Mutating a minibinder against Desulfobacula bacteriohaemerythrin

Target, bacteriohaemerythrin from Desulfobacula: MLEKIDWKQDYKIGIEEIDFQHQYFTLLINKLIDDLVEPKDDYYNCRLLEELSQYASFHFISEENRMIRCNYPFIEDHKDLHRNLISQLNDQINYFKMAKSTIEDIISFLTEWFLHHTVEKDHEFGEYFKETNKNVK

Starting binder: SEEEILEQAEEIADALESDDDEDDDEDDRELRRAAARFLRLLRDQEDVELIRLFYGILASVIDPEAILRLLQ

Structure prediction before any mutation:
């Protein structure tokens, strides 16, 4: 059984709008996990998956825009990570719509995908942000 | 009320997709269009609490004064 994502202070990267966006993403994933406990129809699940996909696109653009304004030196690498993550997510959604995967398969993917990206790659940006902004009033 | 929040969501989504005067801000236009697409999906699902929380996100990444003007 997949566990809900429990938002932890350790997941914060130190940029309030990004931290709020990450927390929001866990709420969306946890709504989908609730379906495993109290099953809903496939139409509802497809709607939630579309929400996750569109939110991920919004969130990644928001991160990239912030990285651009901070002159983050690894922005192009980060954009590549985001493109790959979106592509993988859309493939998983298509497989579910074609009945080639289960909702549990997608939840496992989302949990690993989100936590690995936010805990490691976005945290690197958070450390850069603190270094570049420590001299601001 | 819940109906007011759902109606505001559509109005805000429409406003986010409108072209502002800032020709040099392609990245901001892309962000606003992505936000609008997501917000419309939330509206269709009628999850008022998620919409309210998303307004907080929008206020942190898009001009809060522009958003407040749309709500009037």
């Amino acid at each position: 059984m997949l566990e809900k994502i429990d938002w932890k202070q350790d997941y914060k990267i130190g940029i309030e709008e990004i931290d709020f966006q990450h927390q929001y993403f866990t709420l969306l994933i946890n709504k989908l996990i609730d379906d495993l406990v109290e099953p809903k129809d496939d139409y509802y699940n497809c709607r939630l998956l579309e929400e996750l996909s569109q939110y991920a696109s919004f969130h990644f653009i928001s991160e990239e825009n912030r990285m651009i304004r901070c002159n983050y030196p690894f922005i192009e690498d980060h954009k590549d990570l985001h493109r790959n993550l979106i592509s993988q997510l859309n493939d998983q959604i298509n497989y579910f719509k074609m009945a080639k995967s289960t909702i549990e398969d997608i939840i496992s993917f989302l949990t690993e995908w989100f936590l690995h990206h936010t805990v490691e790659k976005d945290h690197e940006f958070g450390e850069y942000f603190k270094e570049t902004n420590k001299n601001v009033k | 009320s819940e109906e007011e929040i759902l109606e505001q969501a559509e109005e805000i989504a429409d406003a986010l997709e409108s072209d502002d005067d800032e020709d040099d801000d392609e990245d901001d236009r892309e962000l606003r269009r992505a936000a609008a697409r997501f917000l419309r999906l939330l509206r269709d699902q009628e999850d008022v609490e998620l919409i309210r929380l998303f307004y907080g996100i929008l206020a942190s990444v898009i001009d809060p004064e522009a958003i407040l003007r749309l709500l009037q």

All structures and binding outcomes here are computed predictions, not measurements.

1. L53M, in helix 3 of the starting design, our first template, gives a large predicted loss. L53 rests against target Y24, whereas the methionine variant cannot be placed reliably on the target. Branched leucine may fit this ring better than a longer, more flexible side chain.

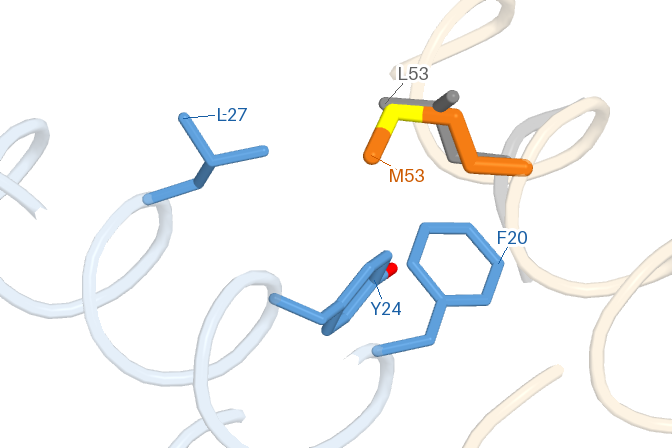
L53M overlaid on the template's pose, with the old side chain gray, the new one orange and target F20, Y24 and L27 blue. Throughout, dashed lines are the polar contacts of just the one model drawn; a bond that most other predictions lack is treated as absent in the text.

2. With L53T and I57M in helix 3, the variant is predicted to bind far more weakly. Both original residues touch target Y24, and I57 also meets target F20, Q21, Y55 and F58. No dependable complex emerges, perhaps because the fit to this aromatic patch is disturbed, but neither mutation can be singled out.

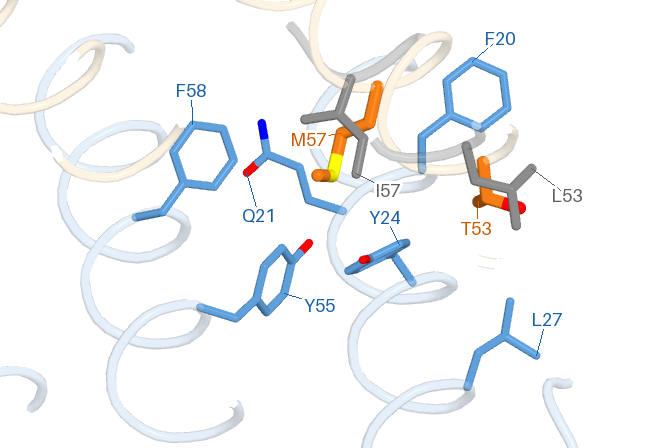
L53T and I57M with target F20, Y24, Y55 and F58.

3. V61S, further along helix 3, makes a much poorer predicted binder. Valine lies against target E17 and F58, while the serine variant has no well-defined binding mode. A small polar side chain probably covers the phenylalanine poorly.

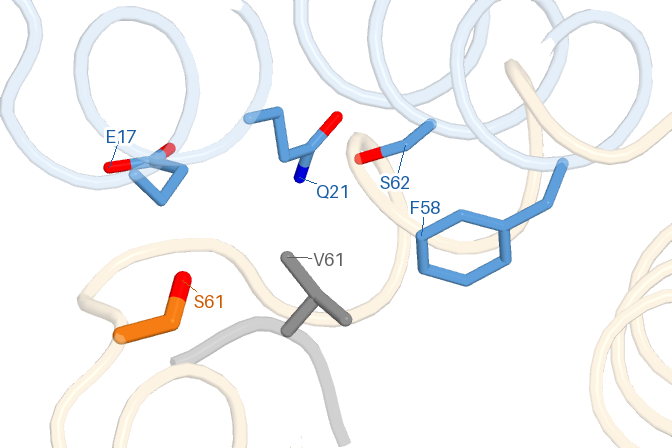
V61S overlaid near target E17 and F58.

4. Pairing L42T in helix 2 with I57M brings a large predicted loss. L42 only grazes target Y24 and E51, whereas I57 sits among the target's aromatic rings. The variant's placement is uncertain. I57M has now appeared in two losses, which makes it suspect, though neither isolates it.

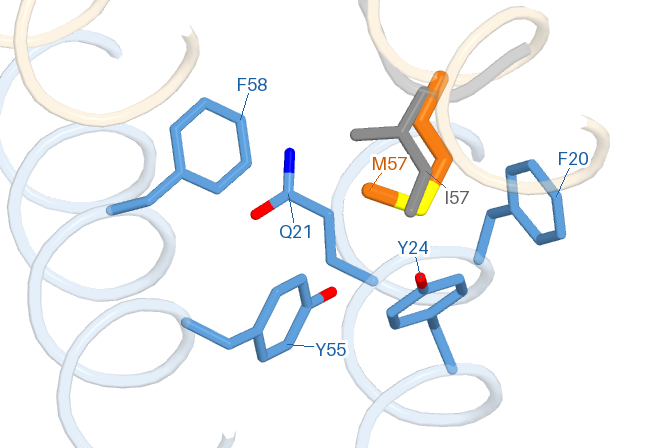
I57M overlaid near target F20, Y24, Y55 and F58.

5. E30K in helix 2 and F54V in helix 3 yield a far poorer predicted binder. In the template, E30 touches target I61, and F54 nestles among target Y24, Y55 and F58. Valine may be too short to fill that space, but with two mutations and no trustworthy pose, the cause stays open.

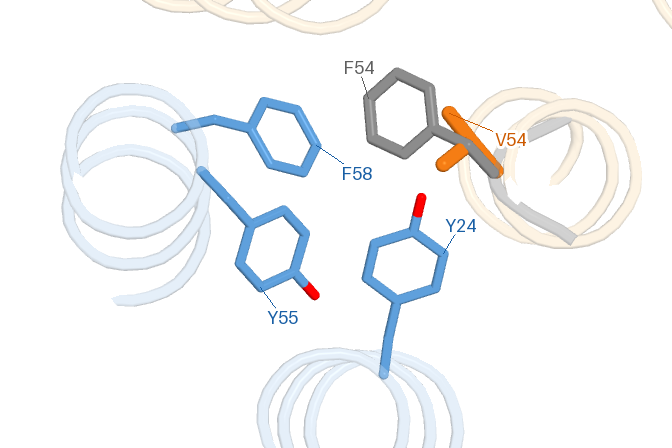
F54V overlaid near target Y24, Y55 and F58.

6. D47R, in the loop between helices 2 and 3, produces a large predicted gain. Aspartate pairs with target K31; arginine instead forms a salt bridge with target E51 and a hydrogen bond to target Y44. Its reach and positive charge seem to outweigh both the old pairing and a lost contact between binder Q45 and target E51. This variant becomes the template.

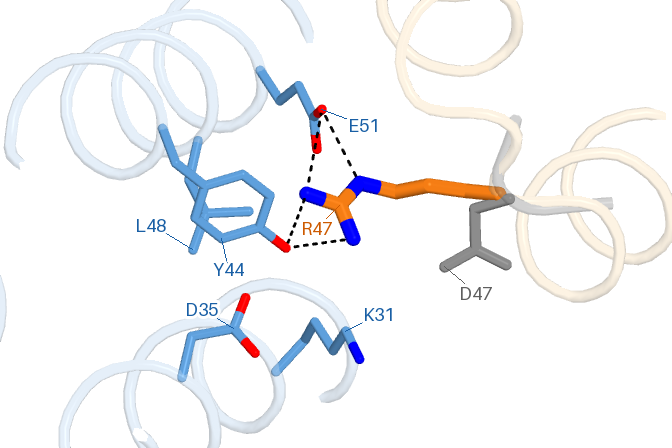
D47R with target K31, Y44 and E51.

7. The variant carrying E30Q, A34N, R47H and L53E is predicted to bind much more weakly. In the template, these positions meet target I61, F58, the Y44/E51 pair and Y24, respectively; their new contacts cannot be assigned. Histidine is shorter than arginine and mostly neutral, and two nonpolar contact residues turn polar, so several causes are plausible.

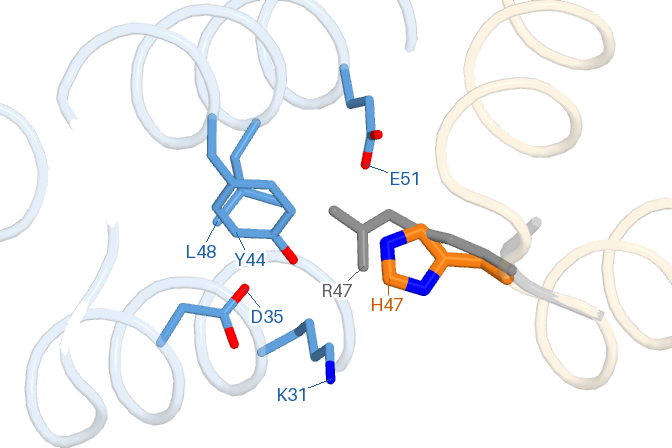
R47H overlaid near target Y44 and E51.

8. E30R alone causes a large predicted loss. The helix 2 glutamate leans on target I61, and with arginine the binder has no reliable placement. That modest original contact does not explain so large an effect.

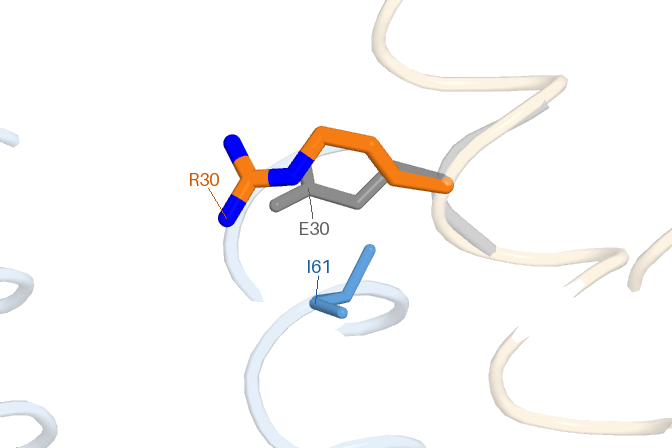
E30R overlaid near target I61.

9. Together, E30M, A34S and L41I in helix 2 and I57V in helix 3 make a much poorer predicted binder. E30 and A34 touch target I61 and F58, L41 meets target E50, E51 and Q54, and I57 covers the aromatic patch. No convincing complex results. Even conservative substitutions may add up to a poor fit, though their effects cannot be separated here.

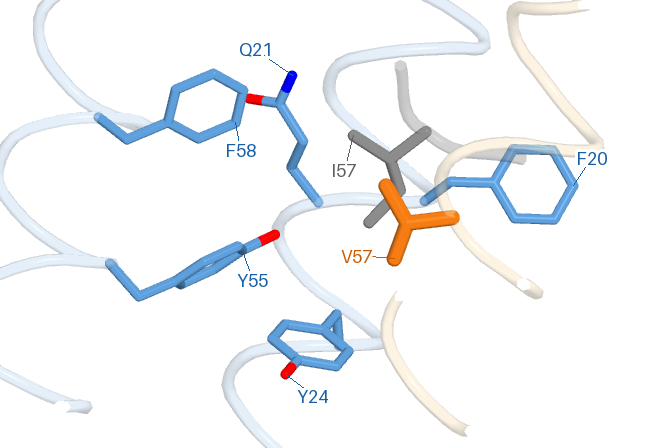
I57V with target Q21, Y24, Y55 and F58.

10. L41V and Q45N, late in helix 2, give a predicted gain. Valine keeps leucine's contacts with target E50, E51 and Q54. Where glutamine simply rested on target R47, asparagine hydrogen-bonds to that residue's backbone and to target E51, although binder I57 loses touch with target Y55. The shorter amide may be better positioned, but valine could also contribute. Both mutations enter the template.

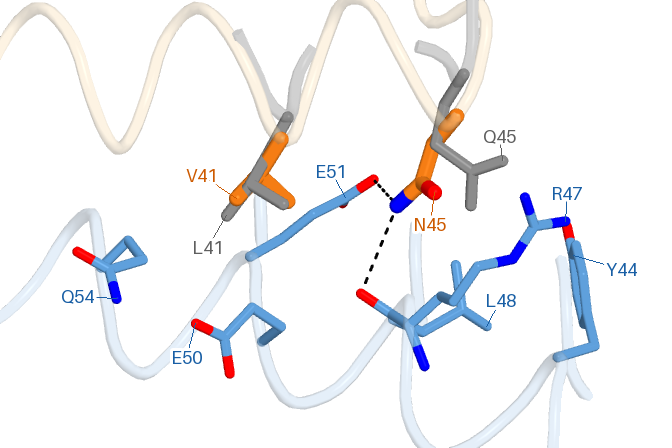
L41V and Q45N with target R47, E50, E51 and Q54.

11. Combining F38I and D44E in helix 2 with E49N and S60G in helix 3 leads to a predicted loss. I38 keeps target E51, Q54 and Y55 but no longer reaches target Y24 or L28, and N49 gives up a salt bridge to target K31. E44 gains a backbone hydrogen bond to target R47, while position 60 still only brushes target E17. Nearby packing also shifts. Losing the ring and the salt bridge plausibly costs more than the new contacts return.

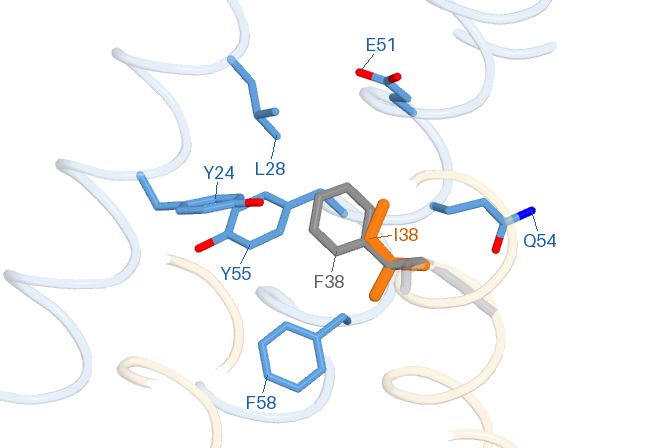
F38I with target Y24, L28, E51, Q54 and Y55.

12. With A35L in helix 2 and I57Q, the design is predicted to bind more weakly. Position 35 stays against target F58. Q57 gains a hydrogen bond to target Y55 but loses isoleucine's contact with target F58, and binder L50 and V61 stop packing against target Y24 and E17, respectively. A polar bond may be poor compensation for nonpolar fit, though the bulkier L35 could share the blame.

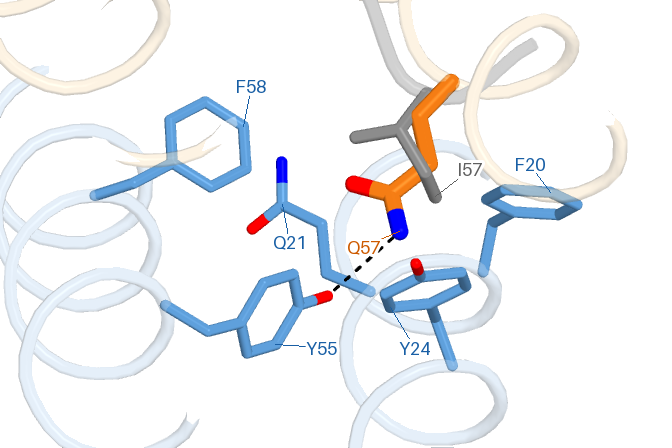
I57Q with target F20, Q21, Y24, Y55 and F58.

13. F38Y leaves predicted binding about the same. The ring keeps most of its packing and the added hydroxyl hydrogen-bonds to target Y24, but contact with target L28 disappears, as does that between binder L50 and target L27. These changes appear to cancel, and the template keeps F38.

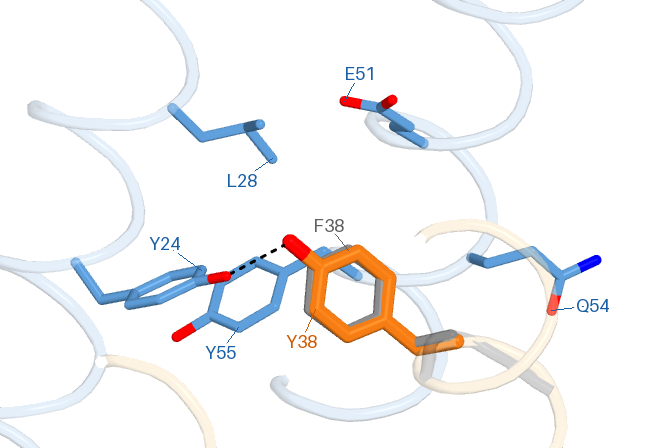
F38Y with target Y24, L28 and Y55.

14. E30K with L50M, in helices 2 and 3, makes little predicted difference. Lysine only skims target I61, against which glutamate packed. Methionine preserves the backbone hydrogen bond to target Y24 and trades contact with target K31 for target L28. The template is unchanged. Since lysine is tolerated here, positive charge alone is an unlikely explanation for the E30R result.

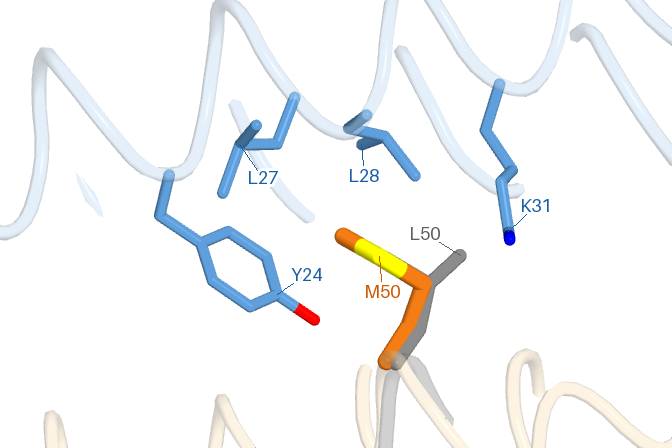
L50M with target Y24, L27, L28 and K31.

15. The variant with Q8R, E10R, F38Y and I67A is predicted to bind more tightly. Y38 again exchanges contact with target L28 for a hydrogen bond to target Y24, and binder N45 now also packs against target E51. Positions 8 and 10 in helix 1 and 67 in helix 4 have no lasting target contact before or after. F38Y alone was neutral, so the others may act indirectly, perhaps through overall charge or helix packing; the contacts do not settle this. All four join the template.

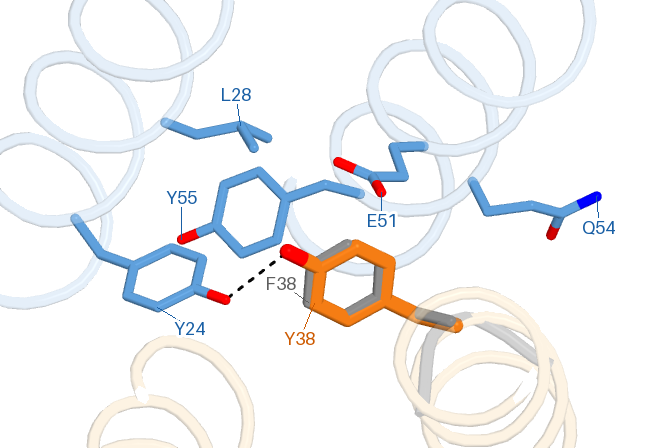
F38Y with target Y24, E51, Q54 and Y55.

16. Y38F, I57R, S60G and V61A together bring a large predicted loss. F38 regains target L28 but loses the hydrogen bond to target Y24. R57 forms a salt bridge with target E16 and still touches target F20, yet leaves target Q21, Y24 and F58. A61 also loses target F58 and scarcely reaches target E17, while G60 makes no stable contact. Uncovering the aromatic patch seems the likeliest cause, though no mutation is isolated.

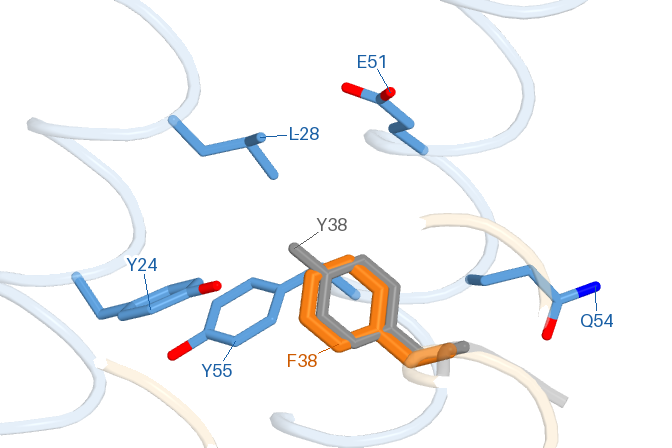
Y38F with target Y24, L28 and Y55.

17. N45D makes a poorer predicted binder. Asparagine hydrogen-bonds to target R47, including its backbone, and to target E51. Aspartate gains a salt bridge with target R47, but its side chain cannot donate hydrogen bonds and puts a negative charge beside target E51. A neutral amide apparently suits this mixed-charge site better, and N45 stays.

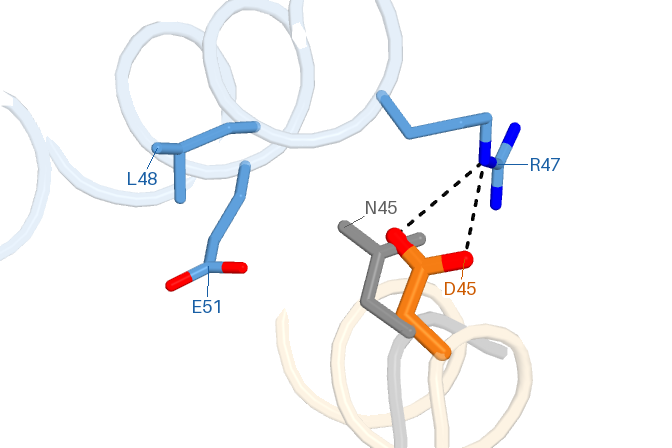
N45D with target R47, L48 and E51.

18. Predicted binding is essentially unchanged by D27E, early in helix 2. Both residues make a backbone hydrogen bond to target N65, which probably depends little on side-chain length. Glutamate's extra packing against that residue brings no clear benefit, so the template keeps D27.

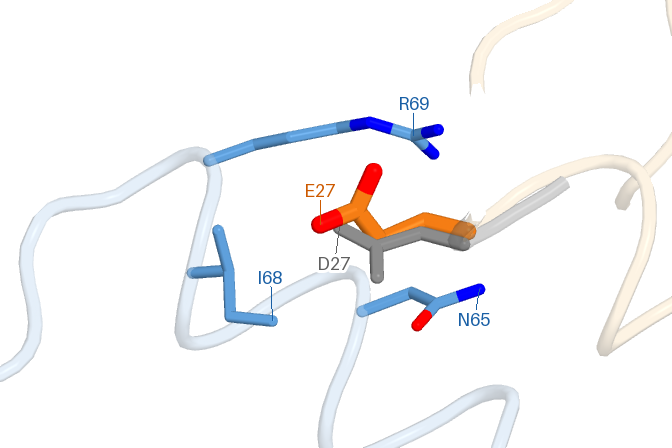
D27E with target N65, I68 and R69.

The best predicted binder is variant 15, a large predicted gain over the start. It carries Q8R, E10R, F38Y, L41V, Q45N, D47R and I67A.

Final sequence: SEEEILERAREIADALESDDDEDDDEDDRELRRAAARYLRVLRDNERVELIRLFYGILASVIDPEAALRLLQ

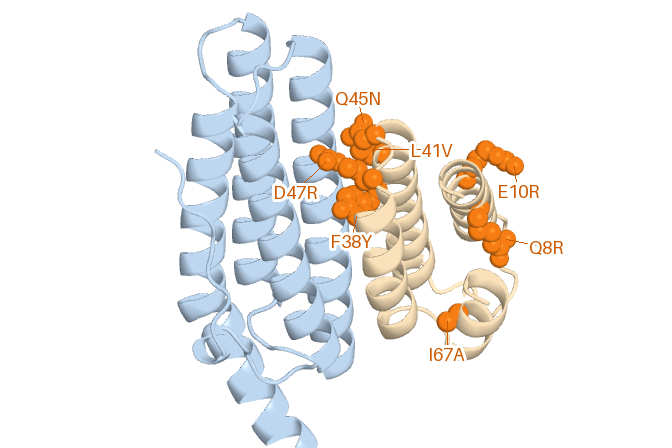
The final complex, with the target pale blue, the binder pale orange and side chains that differ from the start as orange spheres.

Against this target, the predictions favor close nonpolar cover of its aromatic patch: F20, Y24, Y55 and F58. Binder helix 3 supplies this through L50, L53, F54, I57 and V61, supported by L31, A34 and A35 in helix 2. Single mutations support keeping leucine at 53 and valine at 61; the case for F54 and I57 rests on combined mutations. Binder position 38 appears to favor an aromatic ring, either phenylalanine or tyrosine.

Around target E51, the predictions favor complementary polar groups: arginine at binder position 47, which in the final model forms salt bridges with target D35 and E51, and asparagine at 45, accompanied by valine at 41. They argue against aspartate at binder positions 45 and 47, against arginine at 30, and against giving up packing on the aromatic patch for a new hydrogen bond or salt bridge.